# Design review: an antibody Fv against a heavy-metal-associated domain

The target is a heavy-metal-associated domain-containing protein from an uncultured Duncaniella species. The site combines a helix, an exposed strand edge and neighbouring loops, and has several acidic side chains.

Target sequence: MTFKVSGMACVHCRNRVADAVSKVCGVESADVDLGKATLTVSGDMDSDAVMEAVRVAGYEIEPVEPA

Starting Fv: VH: QVQLVQSGAEVKKPGSSVKVSCKASGGTLRNSLVSWVRQAPGQGLEWMGWIIIAFGSRNYAQKFQGRVIITADESSNTAYMELNSLKSEDTAVYYCAKKELGLGTGGHISFNIALDIWGQGTMVTVSS VL: DIVLTQTPLSLPVSLGDQASISCRSSQSLLITEGNNRLHWYLQKPGQSPKLLIYKASNRASGVPDRFSGSGSGTDFTLKISRVEAEDLGVYFCSQGNYNTPITFGAGTKLELK

Predicted structure:
């Protein structure tokens, strides 16, 4: 699953997003790309739970439409 | 390469506390998950908890919740595990071990924990 | 908690034998794309555990190619093609991620007959 994440300006933002998604049940790995402002999450998890965790951490997030 | 050196053996009485240190050299602990694992004599491995310094987060095994405190001092590059209210069943070798988080280029973080560097262990004996 | 069951618990061998150790998980350890979150450690007598195999089949740095890991989902195997004296000790399988407890198998002692 890939998401667009707004407001990630630095390494600290990446760490906060990574920490937030690490607590979501079923998440196995994350790729946070500061350059593309994207979050890609792998695992067996609810996408709404991922987005809520990121929003609680203080960032705007929306899904990227599947190719 | 990163090395983890732990504090020396301790003999403790029941009801007391122990604090084991784990100092890293050859790299920073900030970008690592540092886990504490113990092994009672003749027994297997038992996970106690971990700390991620860069995230400011901790996780404790339920068995030790309320008795274990895992901390770190980034300036001395040292992690600590404190175990309170010691019982004879806490007699064990206590290991620190680490996983690198992959916080470098690419931003890929695997939440899959393989502990690739281990300290030498610290024997803690709890006896009256 | 995810339970890891190792068999056998004791594996007597002669030097030069092939050895095979099993680890069965109470839940699937399969990540997408064929990755499995199962690791193997070797603890030699009097030493700390050392990572041997990560993600089911990848040898850690410095691990000889006589060690191989295989399996997927719930069933995993560690094989040693020709046992040497330095391979004796206790083998543990392990799993964990950041939101679940780390768990270990009970261990398999590889020992001389």

Binder residues are marked HC (heavy chain) or LC (light chain) and numbered sequentially along each chain, not by an antibody scheme. Unmarked residues belong to the target. All structures and binding changes here are computed predictions, not observations.

At the start, CDR-H3 pairs its backbone with the target strand at Glu28, Ala30 and Val32, and HC Phe111 lies between that strand and the helix. HC Phe55 rests on the helix, while light-chain loops reach Ser22, Lys23 and Glu28. Each variant is compared with the parent, the best design up to that point.

## 1. HC Asn31 and LC Ile31

Introduced together, HC Asn31 to Asp and LC Ile31 to Thr are a large improvement for predicted binding. HC position 31 has no stable target contact either way. LC Thr31 still packs against Glu28, while neighbouring LC Thr32 gains a backbone hydrogen bond to Glu28 and packs against it and Asp44. The smaller threonine may let CDR-L1 settle closer, though neither substitution is tested alone. Both are carried forward.

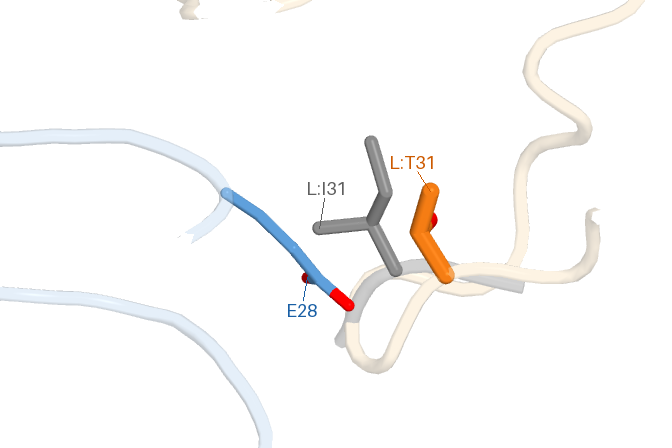
LC Ile31 to Thr beside Glu28, with the old side chain gray, the new one orange and target residues blue. Dashes in these pictures mark polar contacts in a single prediction; some don't hold up in repeat predictions, and the text doesn't count them.

## 2. HC Ser57 and HC Asn112

With HC Ser57 to Thr and HC Asn112 to Glu, the modelled interaction is strongly disfavoured. In the parent, HC Ser57 hydrogen-bonds to Asp19 and HC Asn112 grazes Glu28. The variant cannot be placed reliably, so crowding by the added methyl and repulsion between glutamates are only possibilities.

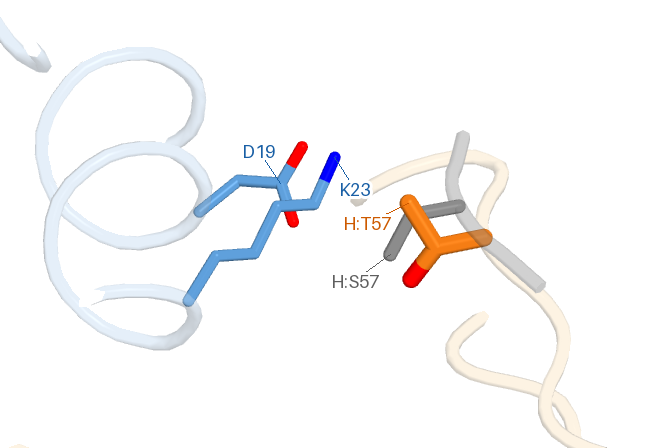
HC Ser57 to Thr near Asp19 and Lys23.

## 3. HC Ser57, HC Gly104 and LC Asn97

Think of HC Ser57 to Phe, HC Gly104 to Pro and LC Asn97 to Lys as a major downgrade to predicted binding. No dependable pose emerges. Phenylalanine cannot hydrogen-bond to Asp19, and proline could distort the backbone where HC Gly104 bonds to Arg14. LC Asn97 only brushed Val27.

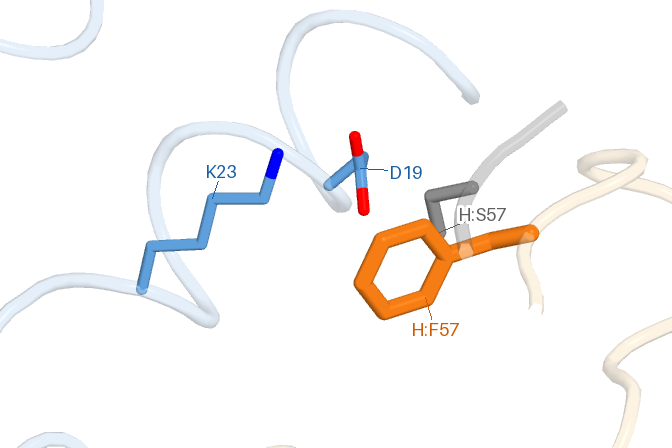
HC Ser57 to Phe near Asp19 and Lys23.

## 4. HC Thr105, LC Thr31 and LC Glu33

The variant with HC Thr105 to Ser, LC Thr31 to Leu and LC Glu33 to Asp is predicted to bind about as tightly as the parent. Leucine keeps the Glu28 packing, the shorter aspartate loses a hydrogen bond to Ser29, and HC Ser105 gives up marginal contacts. LC Asn99 also loses bonds to the backbone of Ser22 and Val27. These losses apparently cost little or are offset. The parent stays.

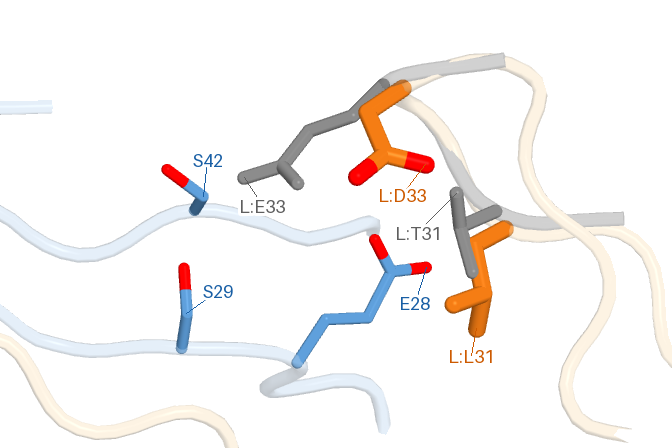
LC Glu33 to Asp and LC Thr31 to Leu near Glu28, Ser29 and Ser42.

## 5. HC Ser110, LC Thr31 and LC Tyr98

In this binder, HC Ser110 to Ala, LC Thr31 to Val and LC Tyr98 to Phe are a setback for predicted binding. Each removes a hydroxyl but keeps its own contacts. The losses lie elsewhere: LC Thr32 stops hydrogen-bonding to Glu28, and HC Ser57 to Asp19, which may explain the decline.

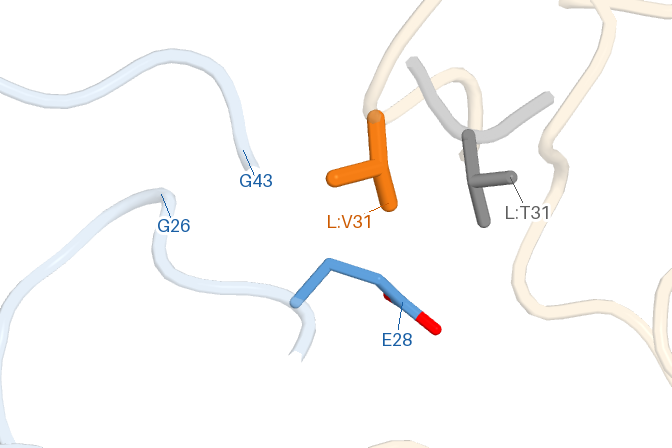
LC Thr31 to Val near Gly26, Glu28 and Gly43.

## 6. HC Ser110 and LC Thr31

Under HC Ser110 to Asn and LC Thr31 to Asp, the computed interaction is heavily disfavoured. LC Asp31 puts a negative charge beside Glu28, a likely source of repulsion. HC Asn110 still only skims the strand, but HC His108 loses its hydrogen bond to the target's Asp31.

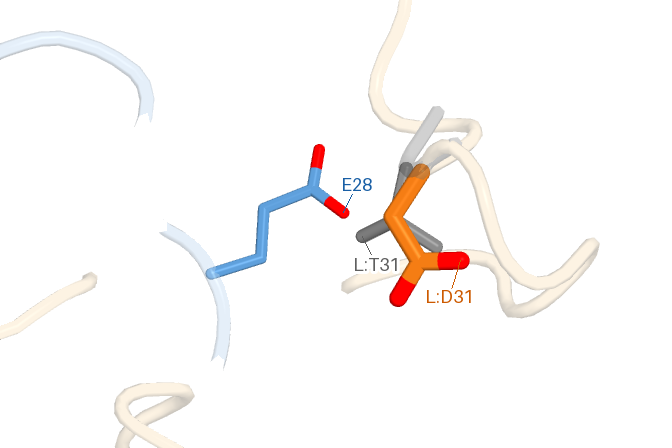
LC Thr31 to Asp beside Glu28.

## 7. HC His108 and LC Tyr98

Think of HC His108 to Arg and LC Tyr98 to Phe as an upgrade to predicted binding. Histidine hydrogen-bonded to the target's Asp31. Arginine still packs there but bonds to Ser29, which LC Glu33 releases. A positive side chain plausibly suits this acidic strand, although no salt bridge appears. LC Phe98 keeps the packing on Ser22. Both substitutions join the parent.

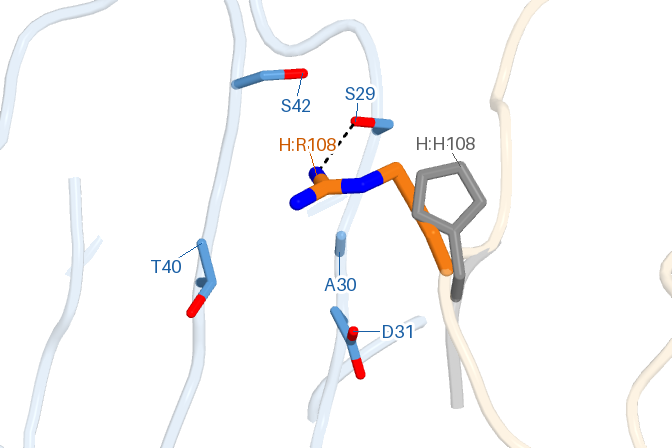
HC His108 to Arg near the target's Ser29, Ala30 and Asp31.

## 8. HC Arg58 and LC Asn35

The variant carrying HC Arg58 to Glu and LC Asn35 to Ser is expected to bind much like the parent. Neither position holds a lasting target contact before or after, probably why even a charge reversal is tolerated. Neither substitution is kept here.

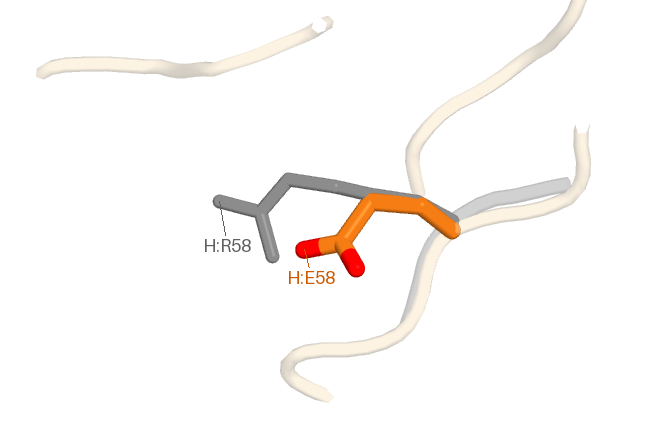
HC Arg58 to Glu, with no target residue close enough to draw.

## 9. HC Phe55, HC Phe111 and LC Asn97

Introduced together, HC Phe55 to Leu, HC Phe111 to Val and LC Asn97 to Gly are a severe setback for predicted binding. The pose becomes uncertain. In the parent, HC Phe55 covers Asn15, Ala18 and Asp19, HC Phe111 spans Val21, Ser22 and Val27 through Ala30, and LC Asn97 bonds to the Val27 backbone. Smaller side chains probably leave the aromatic sites underfilled.

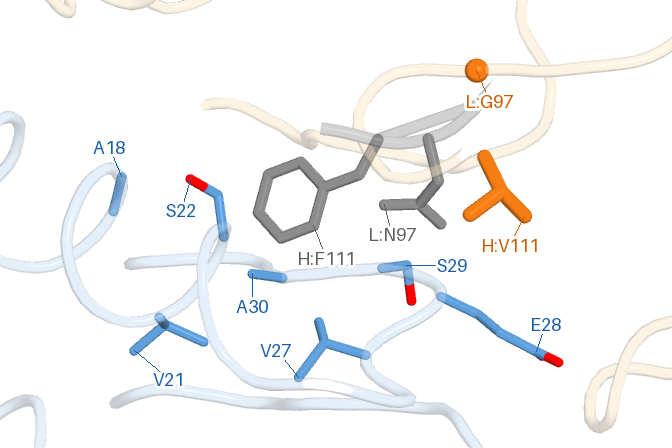
HC Phe111 to Val and LC Asn97 to Gly near Val21, Ser22 and Val27 through Ala30.

## 10. LC Thr32 and LC Phe98

With LC Thr32 to Tyr and LC Phe98 to Leu, the predicted interaction is strongly disfavoured. Threonine hydrogen-bonded to Glu28 and the Gly43 backbone, and packed against both residues and Asp44. Tyrosine retains only the backbone bond to Glu28 and packing on Gly43, suggesting that its hydroxyl sits too far out to substitute. LC Leu98 still meets Ser22.

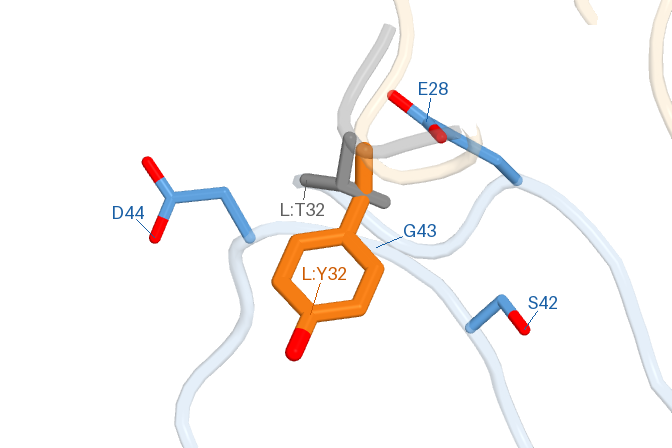
LC Thr32 to Tyr near Glu28, Gly43 and Asp44.

## 11. HC Gly102 and LC Asn35

Think of HC Gly102 to Asn and LC Asn35 to Ser as neutral for predicted binding. Neither position engages the target in either form. HC Ile109 gains packing on Arg14 without evident benefit, and the parent stays.

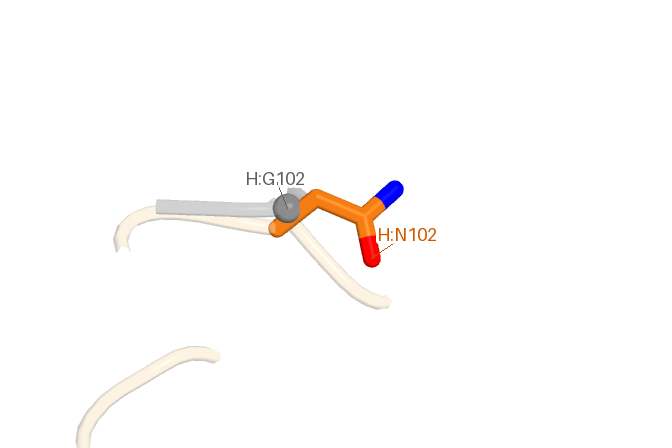
HC Gly102 to Asn, with no target residue within drawing range.

## 12. HC Phe55 and HC Gly107

The variant with HC Phe55 to Val and HC Gly107 to Glu is predicted to bind far less tightly than the parent. Its placement is unreliable. Valine may be too short to cover the helix, and glutamate adds bulk and negative charge where glycine brushed the target's Ala30 and Asp31.

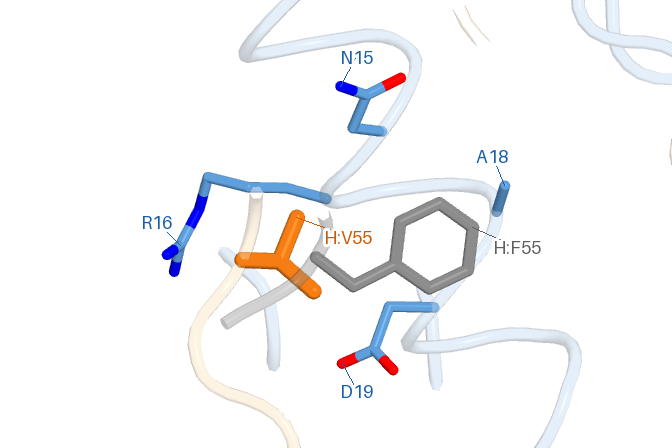
HC Phe55 to Val near Asn15, Ala18 and Asp19.

## 13. HC Phe55 and HC Ser110

In this binder, HC Phe55 to Tyr and HC Ser110 to Val are a large setback for modelled binding. Tyrosine keeps Asn15 and Asp19 but loses Ala18, and LC Thr32 drops its bond to Gly43. Valine grazes the strand as serine did. These modest shifts do not fully explain the drop.

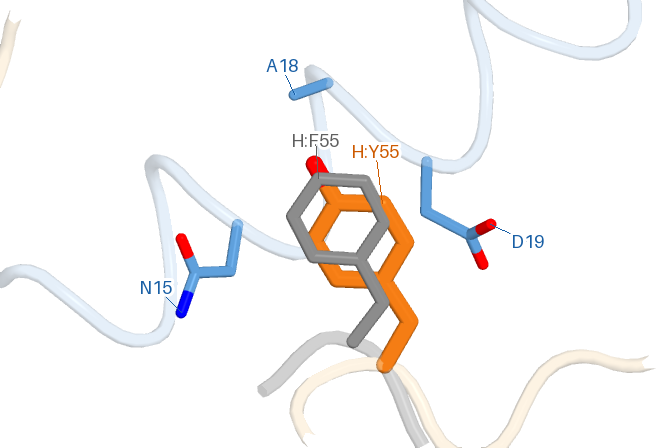
HC Phe55 to Tyr near Asn15, Ala18 and Asp19.

## 14. HC Arg30 and HC Gly107

Under HC Arg30 to Lys and HC Gly107 to Leu, the computed interaction is disfavoured. Both positions lose faint contacts, the first with Asn15 and the second with the target's Ala30 and Asp31. Glycine may permit a loop shape that larger residues resist, but the contacts offer little evidence.

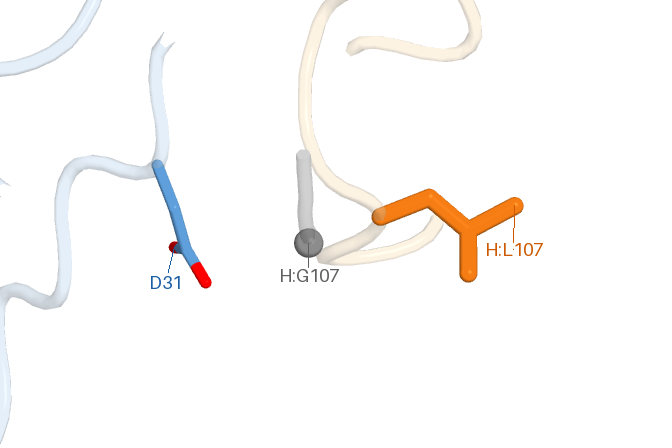
HC Gly107 to Leu near the target's Asp31.

## 15. HC Ser110, HC Phe111 and LC Phe98

Think of HC Ser110 to Gly, HC Phe111 to Arg and LC Phe98 to Glu as a steep downgrade to predicted binding. No trustworthy pose results. Charges replace the rings that packed around Val21, Ser22 and Val27, where burying them is probably costly. Glycine may also loosen the strand pairing.

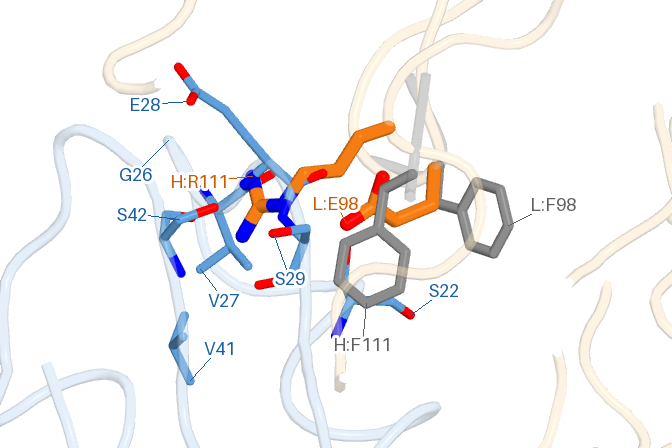
HC Phe111 to Arg and LC Phe98 to Glu, overlaid on the parent's pose near Ser22, Val27 and Glu28.

## 16. HC Ser57 and LC Thr32

The variant carrying HC Ser57 to Met and LC Thr32 to Asn is expected to bind much more weakly than the parent. The model cannot settle on a pose. Methionine lacks the hydroxyl that bonded to Asp19, and asparagine, though polar, may not reproduce threonine's fit between Glu28 and Gly43.

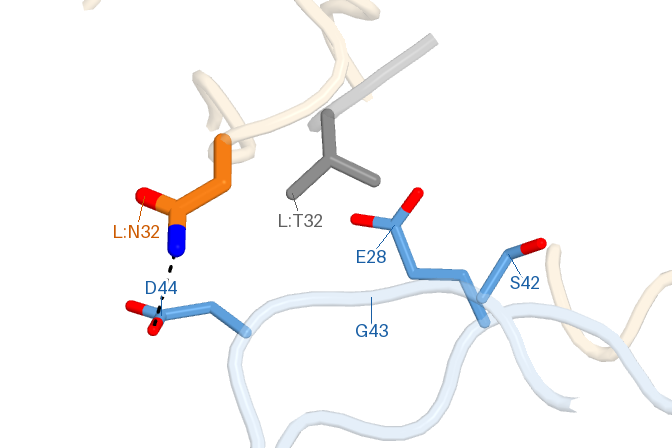
LC Thr32 to Asn near Glu28, Gly43 and Asp44.

## 17. HC Arg58, HC Arg108 and LC Asn97

Introduced together, HC Arg58 to Glu, HC Arg108 to Lys and LC Asn97 to Ser are an improvement for predicted binding. Lysine keeps the positive charge and the packing on the target's Ser29 and Asp31, but loses the Ser29 hydrogen bond. LC Ser97 gives up the bond to Val27, and HC Glu58 stays clear of the target. The contacts do not explain the gain. All three are carried forward.

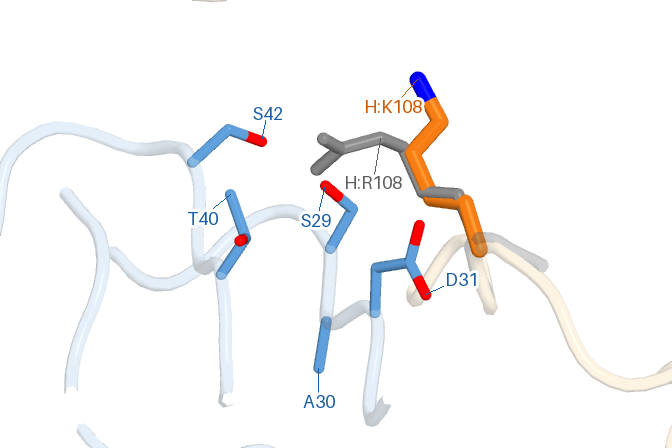
HC Arg108 to Lys near the target's Ser29, Ala30 and Asp31.

## 18. HC Phe55 and HC Ser57

With HC Phe55 to Leu and HC Ser57 to Asp, the modelled interaction is sharply disfavoured. Leucine loses the packing on Ala18. Aspartate forms a salt bridge with Lys23 but replaces the hydrogen bond to Asp19 with a close approach of like charges. Together these costs seem to outweigh the bridge.

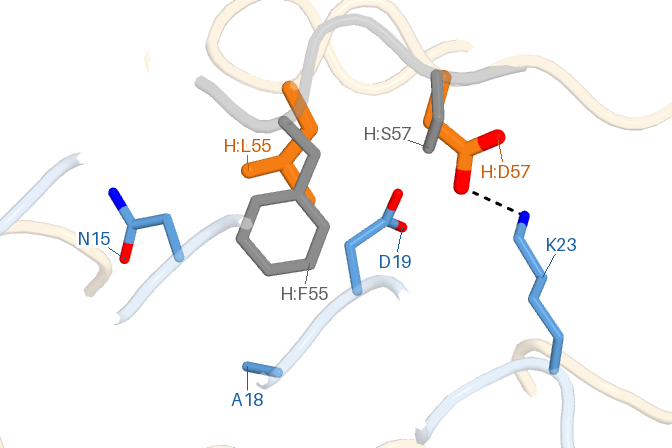
HC Phe55 to Leu and HC Ser57 to Asp near Asn15, Ala18, Asp19 and Lys23.

## The resulting design

Variant 17 is the best overall, with a confidently modelled interface and far better predicted binding than the start. It carries HC Asp31, HC Glu58, HC Lys108, LC Thr31, LC Ser97 and LC Phe98.

Final Fv: VH: QVQLVQSGAEVKKPGSSVKVSCKASGGTLRDSLVSWVRQAPGQGLEWMGWIIIAFGSENYAQKFQGRVIITADESSNTAYMELNSLKSEDTAVYYCAKKELGLGTGGKISFNIALDIWGQGTMVTVSS VL: DIVLTQTPLSLPVSLGDQASISCRSSQSLLTTEGNNRLHWYLQKPGQSPKLLIYKASNRASGVPDRFSGSGSGTDFTLKISRVEAEDLGVYFCSQGSFNTPITFGAGTKLELK

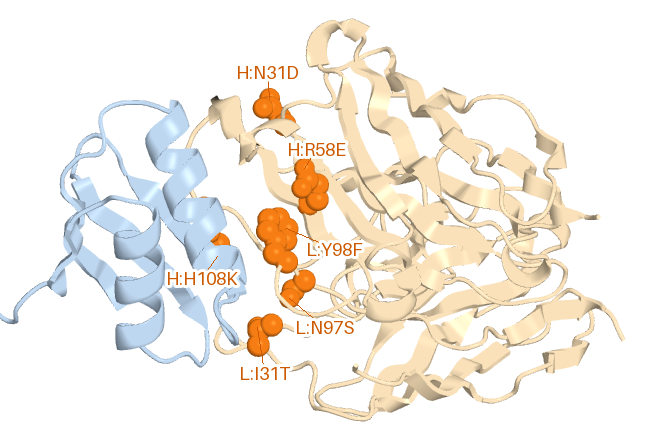
The final complex, with the target pale blue, the binder pale orange and side chains that differ from the start as orange spheres.

## What this target wants

Because substitutions came in groups, these preferences are inferred. The predictions favour CDR-H3 backbone pairing with Glu28 and Ala30 through HC Phe111 and HC Ile109. They favour phenylalanine at HC 111, between helix and strand, and at HC 55, over Asn15, Ala18 and Asp19. A ring at LC 98 suits Ser22, and a positive side chain at HC 108 suits the surface around the target's Asp31.

Small hydroxyl side chains suit the other acidic spots: HC Ser57 at Asp19 and LC Thr32 between Glu28 and Gly43. Beside them, LC Asn99 bonds to the target backbone at Ser22, Val24 and Val27. Threonine features in the best designs at LC 31, though leucine is tolerated in one combination.

The predictions argue against acidic residues facing Asp19 or Glu28, and against shrinking or charging the aromatic anchors. Every variant replacing HC Gly107 or HC Ser110 also fares worse, despite their light contacts, so both are best retained.